Student: The target is a NusG-like N-terminal domain-containing protein from Deferribacter, possibly just one domain of it. What does its site look like to a binder?
Target sequence: MQKRWRCIYCKPKSAKIAKFHLERAGYEVFHPLFKEKKRVAGKLNEVTSELFPNYLFVRFELEDYRLVKYTRGVSKVIMGENGEPAEVPEEIILSIKNQMKDGFVVLEKSFEKGEKVYITDGPFKGFEAIFLEEIKPKDRVLILLKTISGELKVEIDESYLQAKK
The starting binder, a 121-residue nanobody numbered sequentially along the chain: QVQLVESGGGLVQAGGSLRLSCAASGFDDDNAILWWYRQAPGKEREWVAAIYTRGIRAWYADSVKGRFTISRDNAKNTVYLQMNSLKPEDTAVYYCNVFVLDPGSRLFIYWGQGTQVTVSA

Folding the sequences together gives this model.
């Protein structure tokens, strides 16, 4: 029987537990994580976040469905339209893995020049601005603030920006 | 029913730019990854860029970093691929793919029909 990448939903706070037991049972498991900056207790910290909260990707043969389903920490196996565990194309798994460095997916904020953005942190928190460009070497961007007295170009940490919705 | 429609392809000279669009319909979920893949004649399909819709996160294949930018218009549920400094090796059919993972329920994977990009020397 051919092994396929499939998806499971974990019990609350159980992704690490489910991964551990599935791997010890001999299954290949993928838990895509990334680093992001969040304000925690008033301080901006780098934290680890799940790309798909509470999901794991697991490679198994269809006949192992019950073994996977009843593994500790697993809530359910995600089902396809045919009533069988949904298949995840390997190329999707590989594309995510190809962006990993030191065990984490490397994500970049994606802004276009001229795009309206919202400032979520720092002295300009709550203001709208126009994205201009990225500034090397890292994690800094140039934005345009429109003020009463004119336009102001400001260099800001990219983690302070979100695309305006 | 989910539909993905790519557009914006065409013929351009090396060093030029194109902007691809992927209009998505049939779902309105903020928890998705949209992908751009490409396939040149006689080659395997390869991944190019991706955007994670929650928090607007993106990542790129090494061959296009610094030249391509993926973005999303949340109001139109449309994903764009801005391709700058195009090279002849960027010539391919470009496909949009969406991967939607609903909390606790369903996985959706859909492909578009593709749009041709041709970069002349």
């Amino acid at each position: 029987m051919q092994k396929r990448w499939r998806c499971i939903y974990c019990k609350p706070k159980s992704a690490k537990i489910a991964k551990f037991h599935l791997e010890r049972a001999g299954y290949e498991v993928f838990h895509p994580l990334f680093k992001e900056k969040k304000r925690v207790a008033g301080k901006l910290n780098e934290v680890t976040s799940e790309l798909f909260p509470n999901y794991l990707f697991v490679r198994f043969e269809l006949e192992d469905y019950r073994l996977v389903k009843y593994t500790r920490g697993v809530s359910k196996v995600i089902m396809g339209e045919n009533g069988e565990p949904a298949e995840v194309p390997e190329e999707i798994i590989l594309s995510i893995k190809n962006q990993m460095k030191d065990g984490f997916v490397v994500l970049e904020k994606s802004f276009e020049k001229g795009e309206k953005v919202y400032i979520t942190d720092g002295p300009f928190k709550g203001f709208e601005a126009i994205f201009l460009e990225e500034i090397k070497p890292k994690d800094r961007v140039l934005i345009l603030l429109k003020t009463i007295s004119g336009e102001l170009k400001v260099e800001i940490d990219e983690s302070y920006l979100q695309a305006k919705k | 029913q989910v539909q993905l429609v790519e557009s914006g392809g065409g013929l351009v000279q090396a060093g030029g730019s194109l902007r691809l669009s992927c209009a998505a319909s049939g779902f309105d979920d903020d928890n998705a990854i949209l992908w751009w893949y490409r396939q040149a004649p006689g080659k395997e399909r390869e991944w190019v860029a991706a955007i994670y819709t929650r928090g607007i996160r993106a990542w790129y294949a090494d061959s296009v970093k610094g030249r391509f930018t993926i973005s999303r218009d949340n109001a139109k549920n449309t994903v764009y691929l801005q391709m700058n400094s195009l090279k002849p090796e960027d010539t391919a059919v470009y496909y949009c793919n969406v991967f939607v993972l609903d909390p606790g329920s369903r996985l959706f994977i859909y492909w578009g029909q593709g749009t041709q990009v041709t970069v002349s020397a």

Tutor: The site is a greasy patch with acidic spots. Target Leu51, Phe52, Tyr55 and Phe57 lie near a helix carrying Glu91, Ile92 and Ser95, with Val88 and Pro89 in a loop beside it. Glu36 and Glu108 add negative charge. In the starting model, the binder's CDR3 covers much of the greasy part, while Arg57 in CDR2 forms a salt bridge with Glu36. Structures and binding changes alike are computed predictions; no measurement has confirmed them.

Student: Does p.Phe99Tyr/p.Leu107Arg/p.Ile109Leu, all in CDR3, make this binder a better binder?

Tutor: No, a much worse one, by prediction. In the baseline, Phe99 packs against target Phe57, Val88 and Ile92, Leu107 lightly touches Cys7, Ile78 and Val88, and Ile109 rests on Pro89. The variant has no dependable modelled placement, so its new contacts can't be read. Charged Arg107 in greasy surroundings may contribute, but the three edits aren't separated. The baseline stays.

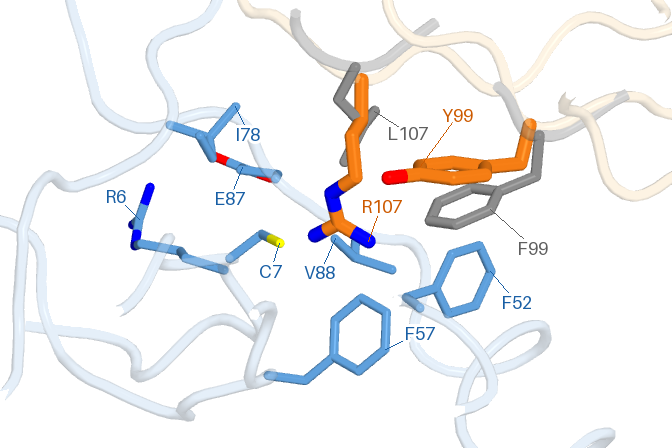
p.Leu107Arg and p.Phe99Tyr laid onto the earlier design's pose, with the old side chains gray, the new ones orange and target residues including Cys7, Phe57 and Val88 blue. These views use one predicted model apiece and draw its polar contacts as dashes; the description keeps to bonds found in a majority of the models.

Student: Claim: the p.Tyr110Ile variant is a better binder than the baseline. Agree or disagree?

Tutor: Disagree; it's predicted to be about equal. Tyr110, late in CDR3, only grazes target Glu81, and Ile110 does the same. The pose shifts a little: Phe99 trades Ile92 for Cys7, and Trp59 picks up Phe52. A side chain with so little contact probably has little to lose. The baseline is unchanged.

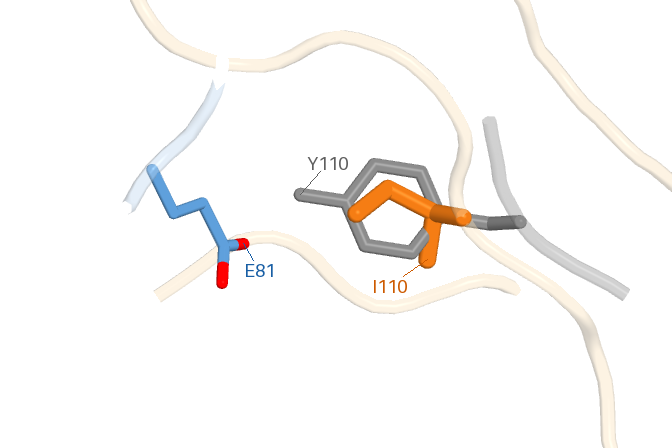
p.Tyr110Ile beside target Glu81.

Student: Were the binder to carry p.Leu101Ile, how would it fare against the target relative to the baseline?

Tutor: Likely on par with it, the predictions say. Leu101 in CDR3 packs against target Phe52 and Tyr55, and Ile101 keeps both contacts. The two side chains are similar in size and equally greasy, which plausibly explains the tie. The edit isn't carried forward.

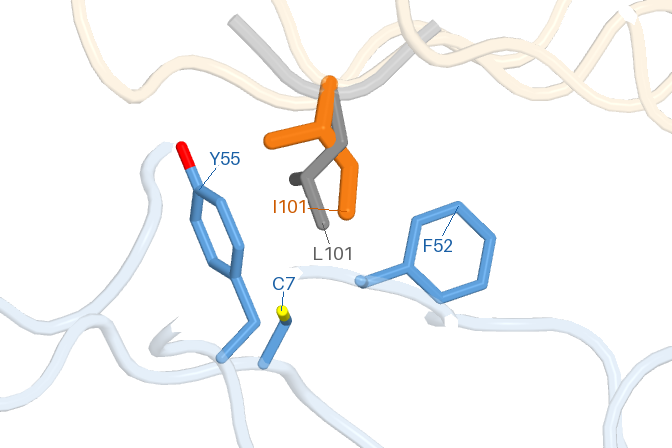
p.Leu101Ile near target Cys7, Phe52 and Tyr55.

Student: True or false: the p.Trp35Gln/p.Leu101Asp/p.Leu107Trp variant binds the target less tightly than the baseline does.

Tutor: True; it's predicted to bind far less tightly. Trp35 in CDR1 packs on helix residues Ile92 and Ser95, Leu101 on Phe52 and Tyr55, and Leu107 makes only light contacts. With the edits, the model finds no trustworthy pose. Placing a negative charge at 101, among aromatic rings, is a likely problem, though the trio can't be untangled. The baseline stands.

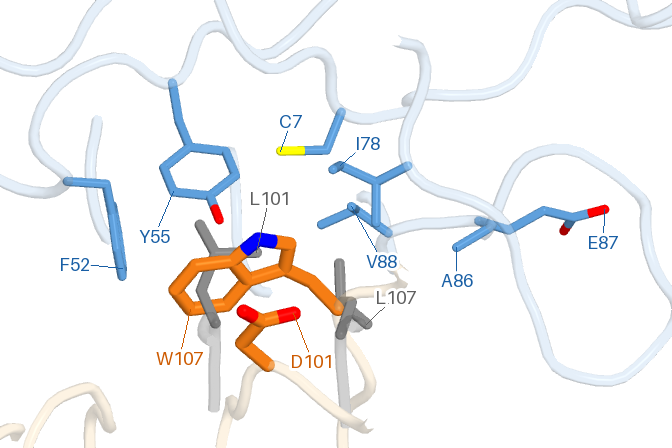
p.Leu107Trp and p.Leu101Asp laid onto the earlier design's pose, near target Phe52, Tyr55, Ile78 and Val88.

Student: Evaluate how p.Trp59Phe/p.Leu101Glu affects this binder compared with the baseline.

Tutor: It probably underperforms by a wide margin, according to the predictions. Trp59 in CDR2 packs on target Gln99 and Leu107, and Leu101 sits on Phe52 and Tyr55. The variant's placement is too uncertain to interpret. Again an acid replaces a greasy side chain at 101, a plausible cause, but the smaller ring at 59 could matter too. The baseline remains.

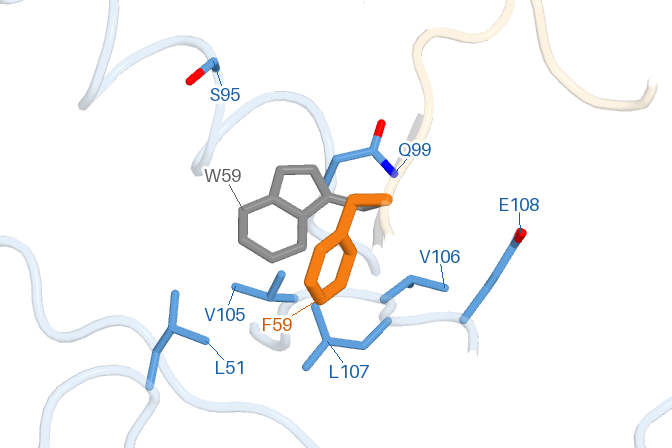
p.Trp59Phe laid onto the earlier design's pose, near target Ser95, Gln99 and Leu107.

Student: Does p.Ile56Gly/p.Phe99Glu make this binder a better binder?

Tutor: No, a much worse one, as modelled. Ile56 in CDR2 has only faint contact with the target around Glu108 to Ser110, whereas Phe99 packs on Phe57, Val88 and Ile92. No reliable pose emerges for the pair. Charge in Phe99's greasy pocket is the likelier culprit, but nothing here isolates it. The baseline holds.

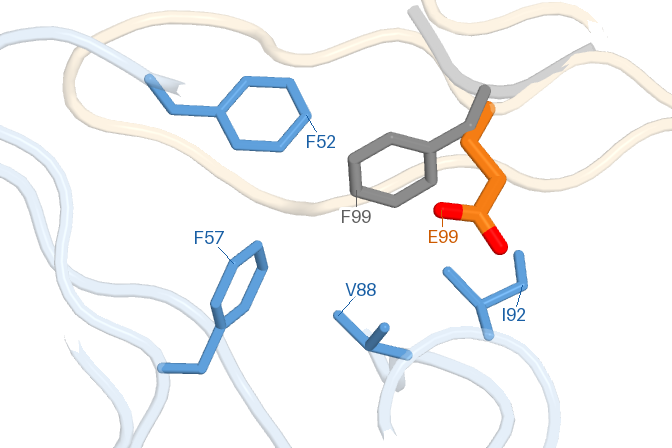
p.Phe99Glu laid onto the earlier design's pose, near target Phe52, Phe57, Val88 and Ile92.

Student: Claim: the p.Ser105Phe variant is a better binder than the baseline. Agree or disagree?

Tutor: Agree, it's predicted to bind better. Ser105 in CDR3 only brushes Tyr55, Lys76 and Ile78. Phe105 packs on Tyr9, Lys76 and Ile78, and its backbone hydrogen-bonds with that of Met79. The larger aromatic side chain probably fills space that serine leaves open. Phe105 is carried forward in the new baseline.

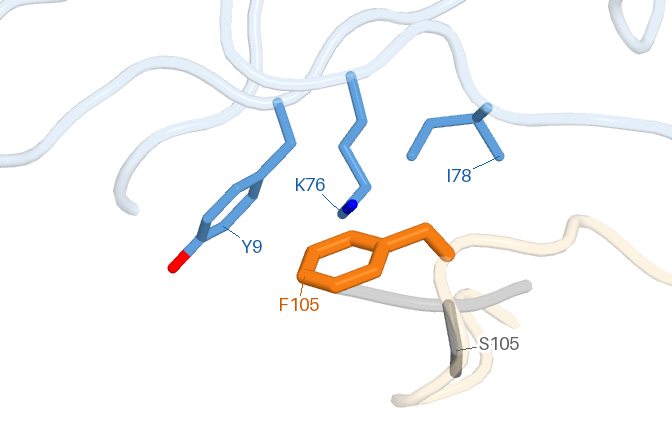
p.Ser105Phe against target Tyr9, Lys76 and Ile78.

Student: With Phe105 in place, how would the binder fare relative to the baseline were it to carry p.Leu101Ile?

Tutor: Likely on par with it again, by prediction. In this baseline Leu101 packs on target Tyr55, and so does Ile101. A few contacts change elsewhere: Trp35 gains Ile96, for example, while Tyr60 loses a backbone hydrogen bond to Gln99. One greasy side chain still seems to do the other's job. Leu101 stays in the baseline.

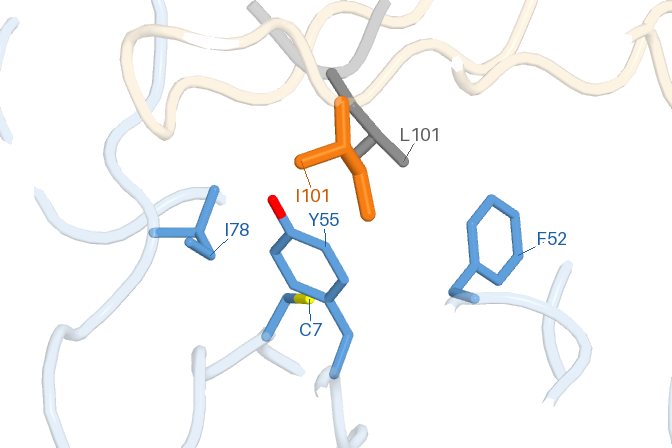
p.Leu101Ile in the Phe105 background, near target Phe52, Tyr55 and Ile78.

Student: True or false: the p.Ala58Thr variant binds the target less tightly than the baseline does.

Tutor: False; it's predicted to bind more tightly. Ala58 in CDR2 pairs backbone to backbone with target Glu108. Thr58 keeps that pairing, and its side chain adds a hydrogen bond to Glu108's backbone and packs on Ser110. The added hydroxyl, which alanine lacks, is a plausible reason. Thr58 joins the baseline.

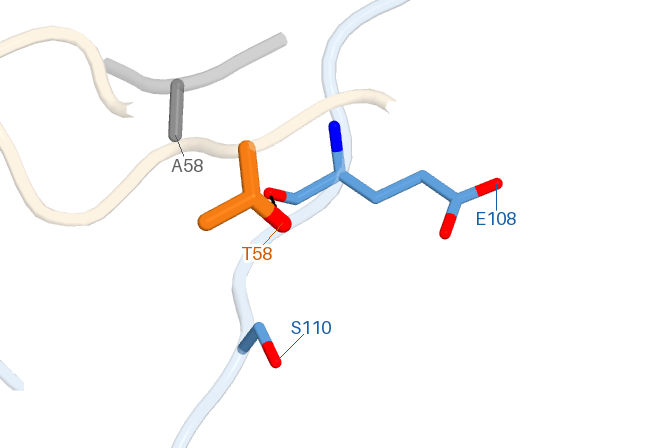
p.Ala58Thr at target Glu108 and Ser110.

Student: Evaluate how p.Arg57Ile affects this binder compared with the baseline.

Tutor: It probably underperforms, the predictions say. Arg57 in CDR2 forms a salt bridge with target Glu36 and packs on Phe34, Leu107 and Lys109, though Lys109's like charge is a drawback. Ile57 keeps only Leu107. Losing the charge that answers Glu36 likely outweighs relief from Lys109. Arg57 stays in the baseline.

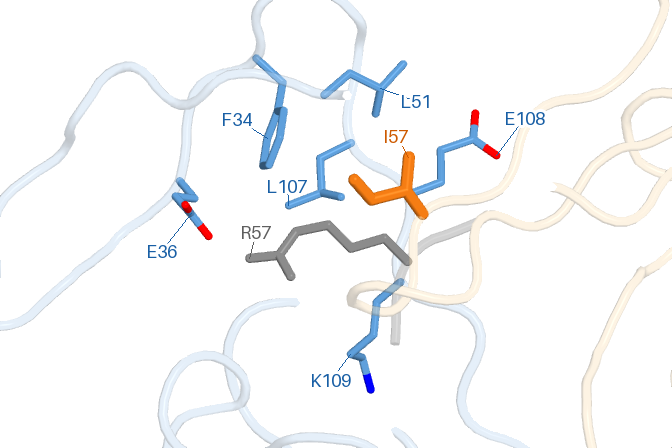
p.Arg57Ile near target Phe34, Glu36, Leu107 and Lys109.

Student: Does p.Ile56Phe make this binder a better binder?

Tutor: No, it's predicted to be no different. Ile56 in CDR2 has only marginal contact with target Glu108, Lys109, Ser110 and Ala163, and Phe56 finds no lasting contact at all. Extra greasy bulk probably gains nothing without a surface to cover. The baseline keeps Ile56.

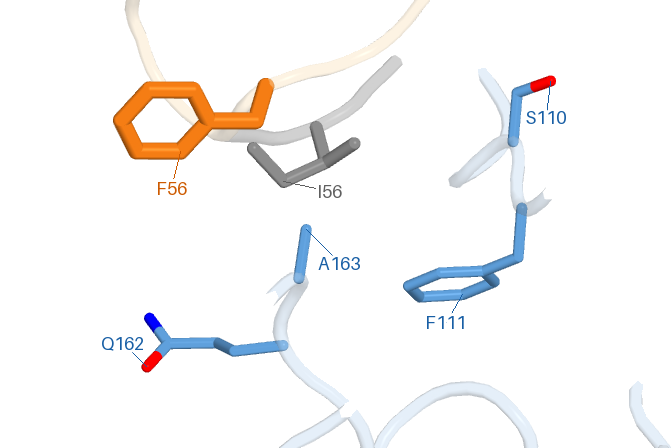
p.Ile56Phe near target Ser110, Phe111, Gln162 and Ala163.

Student: Claim: the p.Asn31Asp variant is a better binder than the baseline. Agree or disagree?

Tutor: Disagree; it's predicted to bind worse. Asn31 in CDR1 packs on target Phe52, while Asp31 only skims it. Arg106 gains a hydrogen bond to Gly80's backbone, evidently without making up the difference. A negative charge is probably less at home beside that aromatic ring than a neutral amide. Asn31 remains.

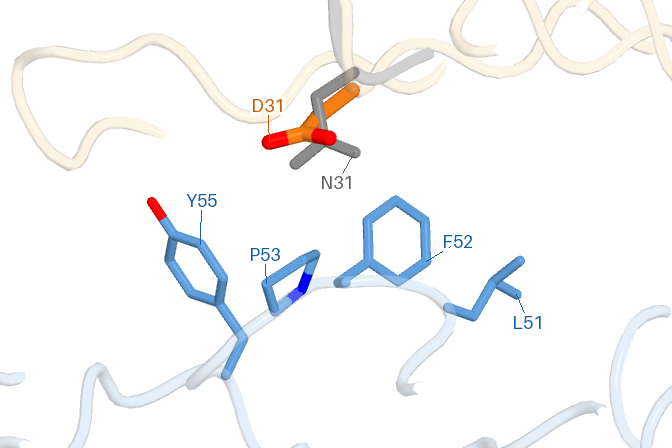
p.Asn31Asp near target Leu51, Phe52, Pro53 and Tyr55.

Student: Were the binder to carry p.Gly55Arg/p.Ile56Arg/p.Arg106Tyr, how would it fare against the target relative to the baseline?

Tutor: Likely better, by prediction. Gly55 in CDR2 has no steady contact; Arg55 packs on target Phe34, Leu51 and Pro53 and hydrogen-bonds to Glu50's backbone, despite lying near like-charged Lys38. Arg56 replaces faint contacts with a salt bridge to Glu115. In CDR3, Arg106 touches the target lightly, whereas Tyr106 packs on Met79 and Gly80. New contacts at all three positions may help, but their shares are unknown. All three edits enter the baseline.

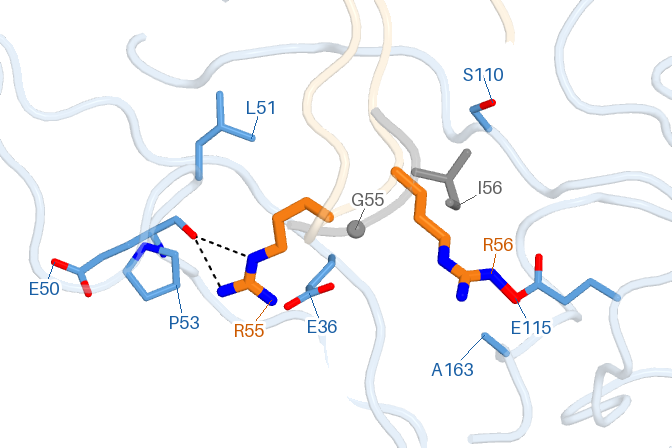
p.Ile56Arg and p.Gly55Arg, with the old binder laid onto the new pose, near target Glu36, Glu50, Leu51 and Glu115.

Student: True or false: the p.Tyr52Lys/p.Arg57Ile variant binds the target less tightly than the baseline does.

Tutor: False; it's predicted to bind more tightly. Lys52 in CDR2 keeps Tyr52's packing on target Leu51 and Phe52. Arg57 had been packing on Leu107 and Lys109; Ile57 now packs on Phe34, Leu51 and Leu107, and Arg55 forms a salt bridge with Glu36. With Arg55 answering that acid, position 57 can perhaps afford to be greasy, unlike when p.Arg57Ile was tried alone. The two edits aren't separated, and both join the baseline.

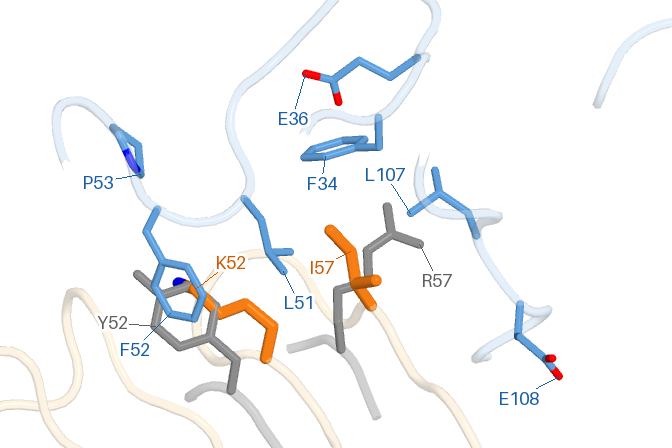
p.Arg57Ile and p.Tyr52Lys near target Phe34, Glu36, Leu51 and Leu107.

Student: Evaluate how p.Phe99Ser/p.Phe105Gly affects this binder compared with the baseline.

Tutor: It probably underperforms badly, as modelled. Phe99 packs on target Phe52, Phe57, Val88 and Ile92; Phe105 packs on Tyr9, Lys76 and Ile78. The variant gives no pose worth reading. Removing two aromatic side chains from CDR3 likely costs much greasy contact, though the cost can't be split between them. The baseline is kept.

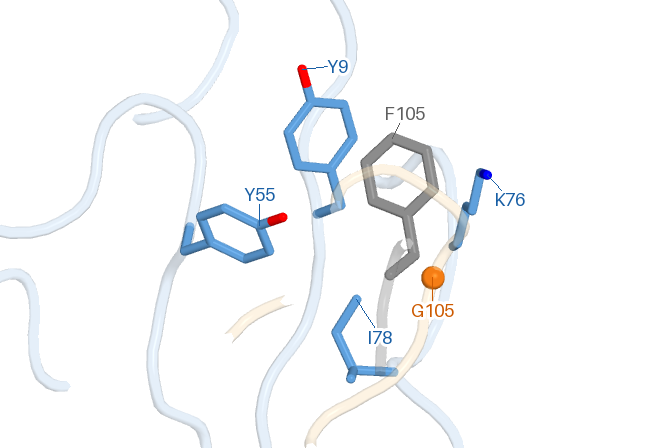
p.Phe105Gly laid near target Tyr9, Tyr55, Lys76 and Ile78.

Student: Does p.Lys52Phe/p.Thr58Gly/p.Tyr110His make this binder a better binder?

Tutor: No, a much worse one, by prediction. Phe52 still packs on target Leu51 and Phe52. Gly58 swaps light contact with Glu108 and Lys109 for a graze of Leu107, and His110 loses its slight touch on Glu81. The pose shifts, and Ile57 loses Phe34 while Tyr60 loses Glu108. Those losses may contribute, but they don't clearly account for so large a drop or single out one edit. The baseline stays.

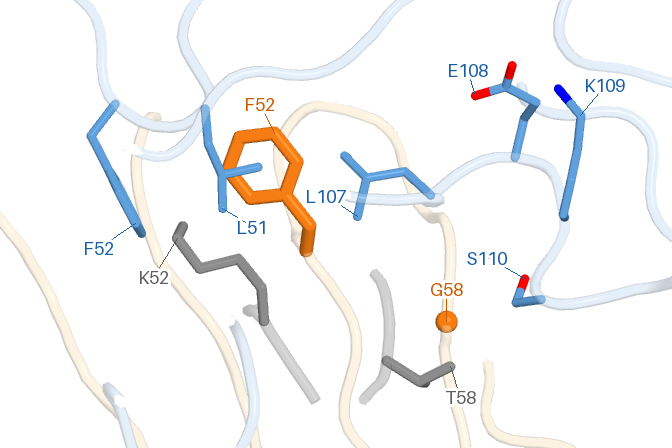
p.Lys52Phe and p.Thr58Gly near target Leu51, Phe52, Leu107 and Glu108.

Student: Claim: the p.Phe105Ile variant is a better binder than the baseline. Agree or disagree?

Tutor: Disagree; it's predicted to bind far worse. Phe105 packs on target Tyr9, Lys76 and Ile78 and pairs its backbone with Met79's. Ile105 just grazes Ile78 and Met79. Isoleucine is greasy too, but it is smaller and lacks the aromatic ring, which probably matters here. This edit stands alone, so the loss belongs to position 105. Phe105 stays.

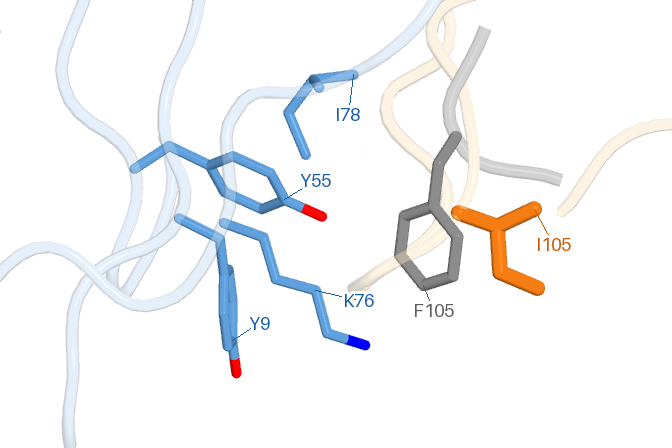
p.Phe105Ile near target Tyr9, Tyr55, Lys76 and Ile78.

Student: Were the binder to carry p.Lys52Thr/p.Val100Met, how would it fare against the target relative to the baseline?

Tutor: Likely better, the predictions say. Thr52 in CDR2 keeps target Leu51 but drops Phe52, and position 100 in CDR3 has no steady contact before or after. Elsewhere, Asn31 gains Phe52 and Leu101 gains Cys7, while Phe99 loses Phe52. These mixed changes don't clearly explain the gain, or show which edit matters. Both are carried forward.

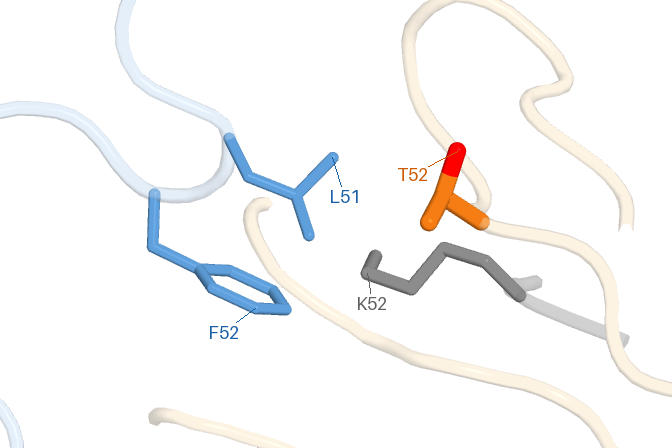
p.Lys52Thr near target Leu51 and Phe52.

Student: So which design ends up best?

Tutor: This last one, predicted to bind far better than the starting design. It carries Thr52, Arg55, Arg56, Ile57, Thr58, Met100, Phe105 and Tyr106.
Final sequence: QVQLVESGGGLVQAGGSLRLSCAASGFDDDNAILWWYRQAPGKEREWVAAITTRRRITWYADSVKGRFTISRDNAKNTVYLQMNSLKPEDTAVYYCNVFMLDPGFYLFIYWGQGTQVTVSA

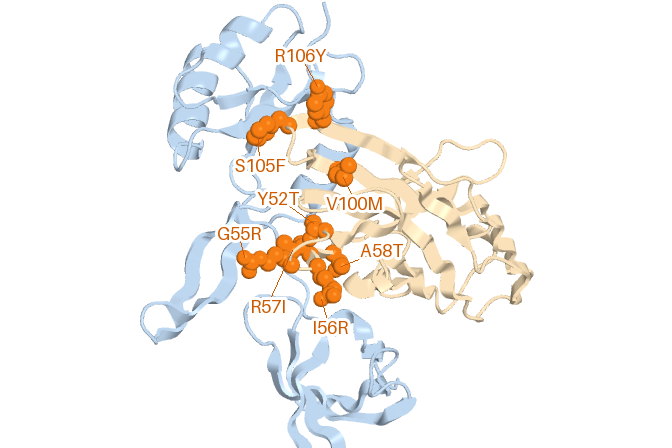
The whole final complex, with the target pale blue, the binder pale orange and the side chains that differ from the start shown as orange spheres.

Student: What, then, does this target want from a binder?

Tutor: The predictions favor a greasy, aromatic CDR3. Position 105 has the clearest case: Phe beats both Ser and Ile in single edits. Position 101 accepts Leu or Ile; acids there appear only in failed combinations. Phe99 looks worth keeping, since Tyr, Glu and Ser all come with heavy losses, though always alongside other edits. Leu107 and the tryptophans at 35 and 59 merit similar, equally tentative, caution.

In CDR2, Thr at 58 is favored over Ala. A positive side chain should answer target Glu36: Arg57 does so at first, Arg55 later, and Ile57 is favored only in the later setting. Arg56 ends up facing target Asp157 and Glu158, but its own share is untested. Thr52 is in the best design, for reasons the contacts leave open. In CDR1, keep Asn31 rather than Asp. Above all, avoid putting negative charge against the greasy patch or shrinking Phe105, and expect little from simple greasy swaps where contact is faint, as with Phe at 56 or Ile at 110.